Interviewer: The target is a DUF3887 domain-containing protein from Lachnospiraceae: MRKYAGKWMKRLVCAAGTAAVLLTGCAGQKPLSDRFEEGEVRQTAEEIIELIHEEDYTKIIDEYESAKLVTVLTEEDLKNAVQPVMEELGEPGKIEKTVVTGNENPETKEEYATAVSVVSYENGKAQYTITFNQSMKMEGFYIK

The starting minibinder is: GDFDRPYFIVFVFHPLGKWFASHGMSLSSVWFLDLEEGKARRVPLTEEEREAIEEVFRRMEEFDREIAERLEQ

Predicted starting complex, target first:
Amino acid sequence: MRKYAGKWMKRLVCAAGTAAVLLTGCAGQKPLSDRFEEGEVRQTAEEIIELIHEEDYTKIIDEYESAKLVTVLTEEDLKNAVQPVMEELGEPGKIEKTVVTGNENPETKEEYATAVSVVSYENGKAQYTITFNQSMKMEGFYIK
Amino acid sequence: GDFDRPYFIVFVFHPLGKWFASHGMSLSSVWFLDLEEGKARRVPLTEEEREAIEEVFRRMEEFDREIAERLEQ
């Protein structure tokens, strides 16, 4: 009993973060909430990707990062993480497709929007996953 | 394929009140971000932190599998 309760409690506690929910999106994908406009989500995500291609990390930080993320992800951090990826991929081609879906934090029920974009490059393709809060600020970001 | 590359930037709110980032989905590449000072730093992970981060990575992989069908349309 205590052994199982301890393991379950650790998993529940460790898994309960707001950011963890944002990155898992919806394993069953949720409809985009009426709080978001799909076109705006798509356009904002694609604009961030173009800023990455232009190496304008300052604008990404200043205009698109949430207040929480700005405190922990500096321009230097973003550049150092992204620049080697862009060098390996080569010259950017085009954004081939963007899919928009909704998500929510299961504990707080706060709703988010996630855009997933496939982008072609000289040496391959990359997939960007970008998550926005209700102020349309970026709270999650990854490339694969 | 190109989509099998390691994730390069992962920013996740840690359940214990800290953000973390990683280069790829490897625990050895994880950095905690100290919210009080706004600085990224590398720290040893506790067992609870490892489990939380692994769960986040599993959820990200699950999301990627679910969205992949829509990306192919």

Designer: However plausible, the structures and binding effects here are computed, not measured.

Interviewer: In the binder, I9 rests on target A81, V82 and F141, M60 touches target Y142, and E66 hydrogen-bonds to target Q29. Is I9Q+M60R+E66Q predicted to bind worse than the start?

Designer: Yes, worse, with no reliable pose. Polar glutamine may suit that hydrophobic patch poorly. The start remains the incumbent, the design each variant builds on.

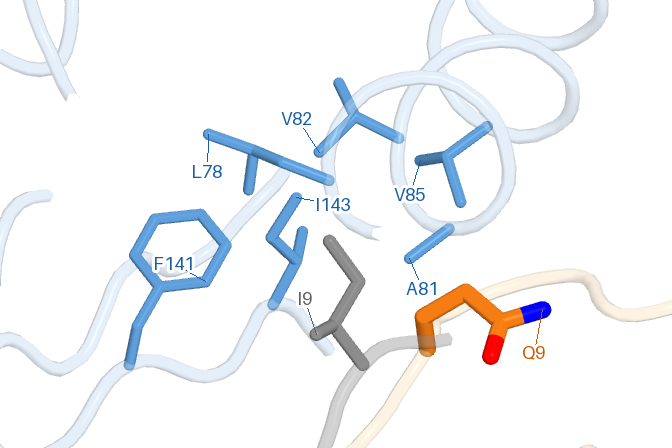
I9Q near target A81, V82 and F141, with the old side chain gray, the new orange and target residues blue. Here and below, any dashes link polar atoms that lie close in one sampled model; the text follows the consensus of the predictions, so the two can differ.

Interviewer: Describe the change in predicted affinity from F3Y+R5E+E48D+E66D. Binder F3 contacts target V118, A126, Q127 and K144, R5 grazes target E88, L89 and K144, and E48 makes no lasting contact.

Designer: Predicted affinity falls. The binder shifts, and although its D66 adds hydrogen bonds to target Q29, Y3 and E5 disengage. Losing the aromatic packing probably outweighs those bonds.

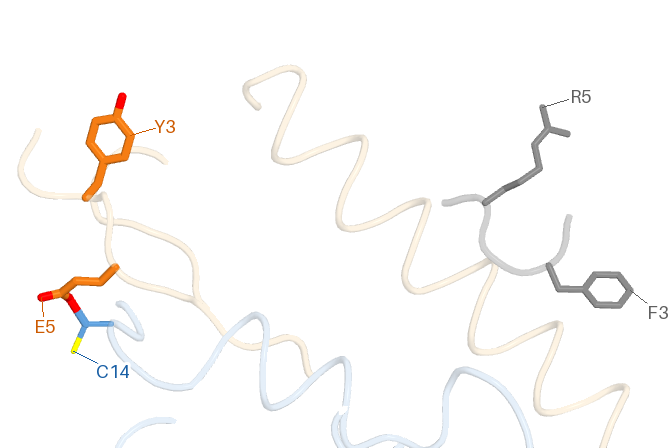
F3Y+R5E, with target C14.

Interviewer: What verdict would you give I9L+F11Y+P15V? Binder I9 and F11 share target F141, F11 also meets target L73, and P15 has no steady partner.

Designer: Unfavourable; predicted binding drops sharply, leaving no dependable pose. Reshaping one side chain and adding a hydroxyl to another may disturb the first strand's hydrophobic fit.

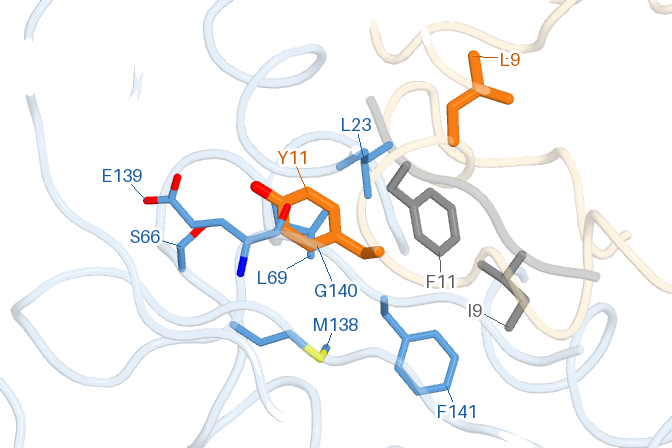
I9L+F11Y overlaid on the earlier pose, near target L69 and F141.

Interviewer: Would L33H+E51I+E66V tighten or loosen the modelled grip? Binder L33 touches target V72, E66 bonds to target Q29, and E51 is unengaged.

Designer: Neither, likely. In a shifted pose, binder H33 keeps target V72 while V66 only brushes Q29. New packing by binder I9 and F13 may offset the lost bonds to target Q29. The incumbent stays.

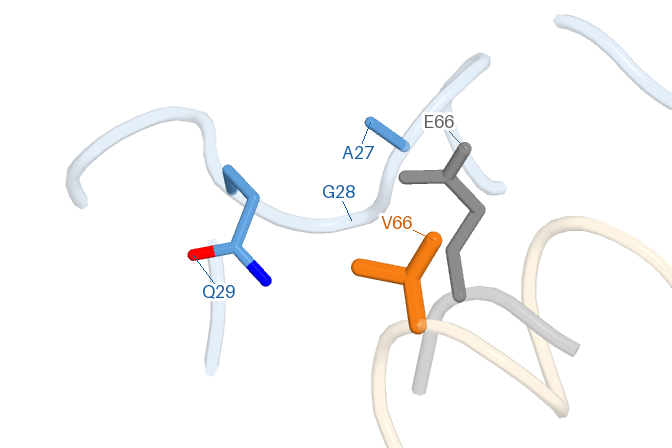
E66V beside target A27, G28 and Q29.

Interviewer: Sort F3H+F63W+R70V as stronger, weaker or unchanged. Besides F3, this alters the binder's helix, where F63 covers target T101, T114 and V116, and R70 hydrogen-bonds to target Q29, K97 and V100.

Designer: Predicted to be much weaker, with no trustworthy pose. Tryptophan may be too bulky, and valine cannot reproduce arginine's side-chain hydrogen bonds.

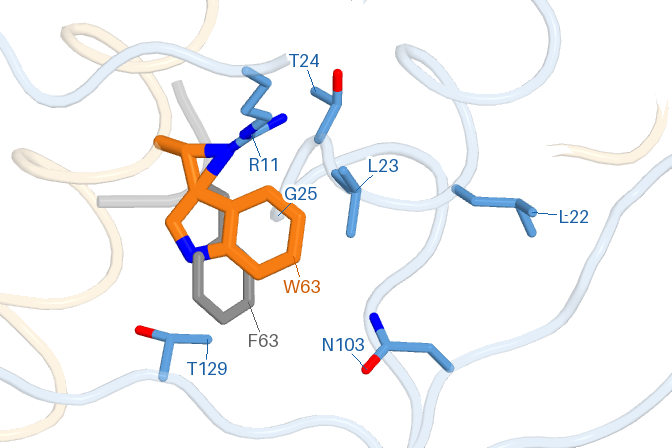
F63W with target L23, T24 and N103.

Interviewer: Is P6D+D64Y+E66Y predicted to bind worse than the incumbent? Binder P6 lacks steady contacts, D64 hydrogen-bonds to target Y142 and salt-bridges K144, and E66 meets target Q29.

Designer: Yes, far worse, and its placement is uncertain. Giving up a salt bridge while fitting in two large rings is a plausible cause.

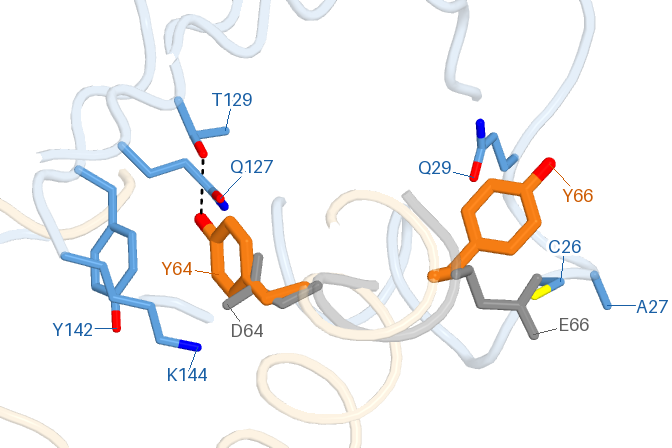
D64Y+E66Y near target Q29, Y142 and K144.

Interviewer: How does predicted affinity respond to D2N+P15V+L16P? Binder D2 grazes target K125, while P15 and L16, where the first strand becomes a loop, hold nothing.

Designer: It rises greatly, making this the incumbent. Binder P16 meets target E107, N2 grazes target K144, and V15 stays free. The pose moves: binder Y7 pairs backbones with target I143, and binder F8 reaches target L73. Moving the proline may reshape the loop and let the strand align better, though no substitution can be credited alone.

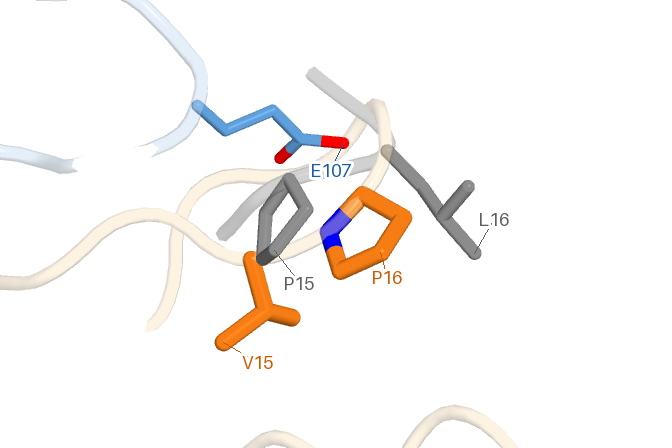
P15V+L16P near target E107, with the old binder overlaid on the new pose.

Interviewer: Your verdict on Y7F+G38T+F63V? Binder Y7 lies against target V85, L89, I143 and K144 and hydrogen-bonds to E88. Binder G38 skims target T71, and F63 still covers target T101, T114 and V116.

Designer: Unfavourable; predicted binding falls steeply. Binder F7 loses target E88 and L89, V63 loses its contacts, and T38 still only skims. The missing hydroxyl and smaller helix side chain could both contribute.

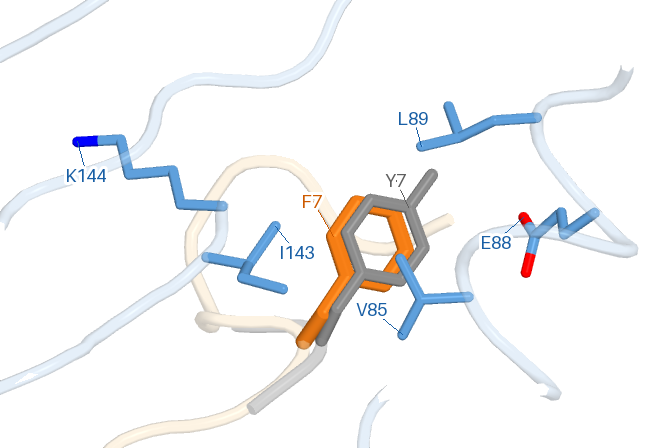
Y7F among target V85, E88, L89 and I143.

Interviewer: Would G1D+A21E+G38Q tighten or loosen the grip? Binder A21 sits on target V72, while G1 brushes target K125 and K144, and G38 target T71.

Designer: Loosen it considerably, by prediction, with no convincing pose. Pressing a charged glutamate against that valine is probably costly.

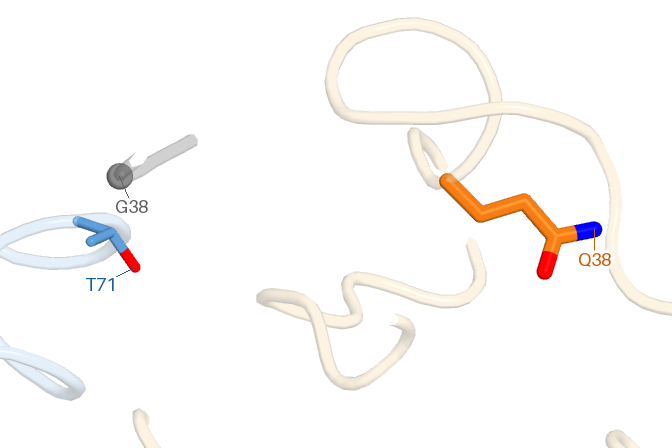
G38Q overlaid on the earlier pose, beside target T71.

Interviewer: Is F8W+I9V+V12F+R70M stronger, weaker or unchanged? Binder F8 contacts target L73, A81 and F141; I9, target Y142; V12, target K68, L69 and E139; and R70, target K97 and V99.

Designer: Much weaker, as modelled. Binder W8 moves to target Y142, V9 to F141 and I143, and F12 to L69 and L73, which binder V10 loses. Binder M70 touches target Q29 and V99. The larger rings seem to push the strand out of position.

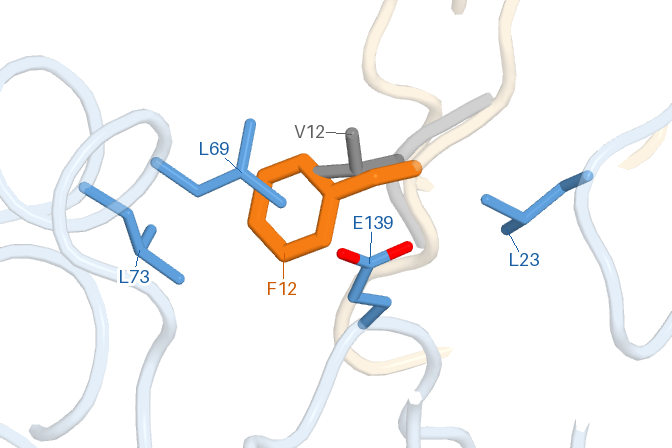
V12F near target L69, L73 and E139.

Interviewer: Is G1E+F11E+A40H expected to bind worse than the incumbent? All three touch lightly: G1 at target K125 and K144, F11 at target E139 and G140, A40 at target T71 and V72.

Designer: Yes, far worse. Binder E1 and H40 make no lasting contact, and binder H23 loses target V72. The new E11 remains near target E139, so charge repulsion is possible, though such light contacts explain little.

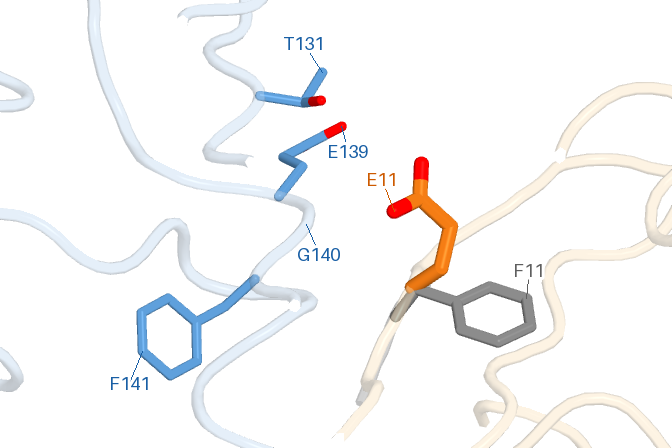
F11E beside target E139 and G140.

Interviewer: Describe predicted affinity after P16A+D64S+L71Y. Binder P16 meets target E107, D64 holds target Y142 and K144, and L71 lies on target K97, V99, V118 and Q127.

Designer: It falls. Binder A16 hydrogen-bonds to target E107 and Y71 to target V116, but S64 keeps only a hydrogen bond to target K144. Losing the salt bridge, along with binder R70's hold on target K97 and V99, may outweigh the gains.

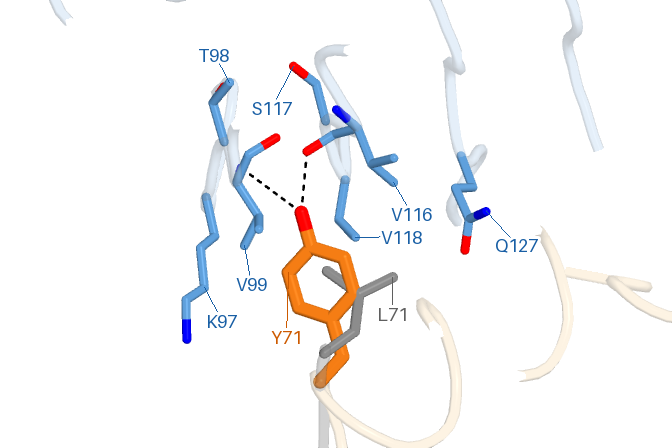
L71Y among target K97, V99, V116 and V118.

Interviewer: How do you judge R5K+I9D+P16L+M60R? Binder I9 touches target Y142 and P16 target E107; R5 and M60 have no steady partners.

Designer: Favourable; predicted binding goes up, and this becomes the incumbent. Binder D9 and R60 both contact target Y142, L16's backbone bonds to target E107, and K5 stays free. The helix gains packing on target G28 and Q29. Opposite charges at binder positions 9 and 60 might stabilise each other around the tyrosine.

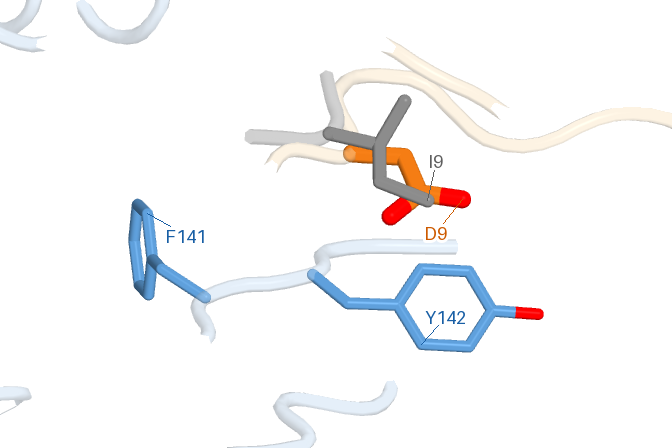
I9D beside target F141 and Y142.

Interviewer: Would V10I+H14N+K39R+R70K tighten or loosen the modelled grip? Binder V10 contacts target L69, L73 and F141; H14, target N105 and T108; and R70, target Q29 and V99. Binder K39 skims target T71.

Designer: Loosen it greatly, leaving no credible pose. These substitutions look mild, but isoleucine may crowd a snug site, and lysine lacks arginine's reach and hydrogen-bonding geometry.

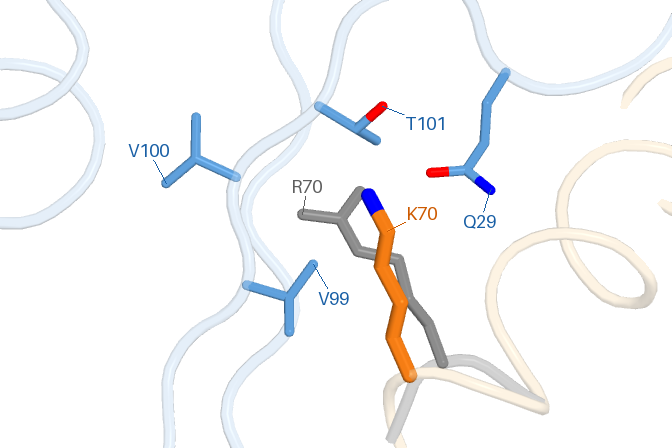
R70K overlaid on the earlier pose, near target Q29 and V99.

Interviewer: Which bin takes K5R+D9A+R60M: stronger, weaker or unchanged? Binder K5 is unengaged, while D9 and R60 share target Y142.

Designer: Far weaker, by prediction. Binder A9 and M60 still touch that tyrosine and R5 stays free, but the pose shifts, separating binder P6 from target Y142 and F63 from target G28. That fits a role for the charged pair without proving one.

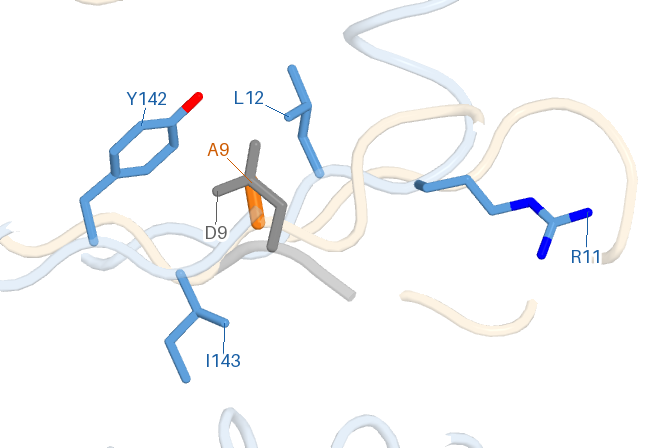
D9A near target Y142 and I143.

Interviewer: Is D9G+L35E+D64I predicted to bind worse than the incumbent? Binder L35 rests on target K68; D9 contacts target Y142, which D64 now only grazes.

Designer: No, they're comparable, so the incumbent stays. Binder G9 and R60 largely release target Y142, but I64 packs against it, and binder E35 salt-bridges target K68. These gains may compensate, so D9 appears replaceable in some combinations.

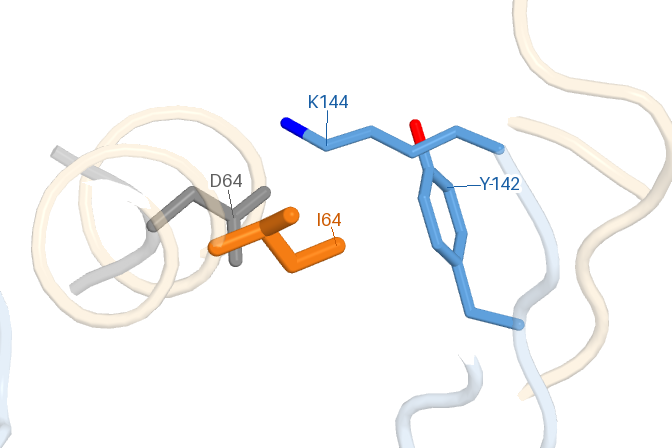
D64I beside target Y142 and K144.

Interviewer: What happens to predicted affinity with L16I+L33D+R59E+L71A? Binder L16 bonds to target E107, L33 brushes target K68, T71 and V72, R59 meets target A27 and P106, and L71 covers target V99, V118 and Q127.

Designer: It falls sharply, with no reliable pose. Alanine probably leaves those valines poorly covered, and the two new acids may add to the cost.

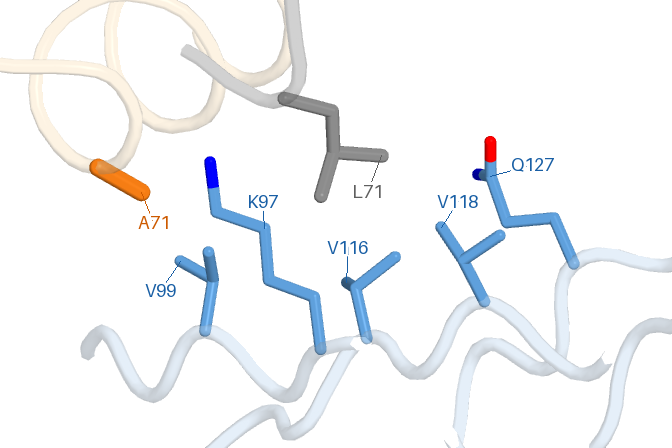
L71A overlaid on the earlier pose, near target V99, V118 and Q127.

Interviewer: Which design comes out best overall?

Designer: The one carrying D2N+R5K+I9D+P15V+M60R, with position 16 back to leucine. It is predicted to bind far better than the start, with a confidently modelled interface: GNFDKPYFDVFVFHVLGKWFASHGMSLSSVWFLDLEEGKARRVPLTEEEREAIEEVFRRREEFDREIAERLEQ

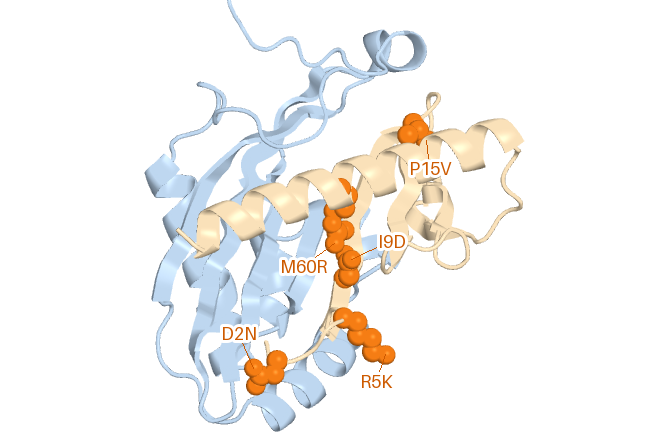
The final complex, target pale blue and binder pale orange, with side chains that differ from the start as orange spheres.

Interviewer: What does this target want from a binder?

Designer: The predictions favour a strand whose backbone pairs with target E139, F141 and I143. On it, binder Y7 and F8 supply rings against target V85, L73 and F141, while compact V10 and V12 meet target L69. Nearby, binder A21 and W31 cover target V72.

On the binder's helix, they favour aromatic F63 over target T101 and T114, aliphatic I67 and L71 over target V116, V99 and V118, and a long hydrogen-bond donor, R70, at target Q29. Target Y142 accepts binder D9 with R60, or I64 in another combination.

Because substitutions always come in groups, individual preferences are inferences. Still, the predictions argue against enlarging the strand's fitted side chains, shrinking binder F63 or L71, replacing R70, and placing acids against target V72 or E139.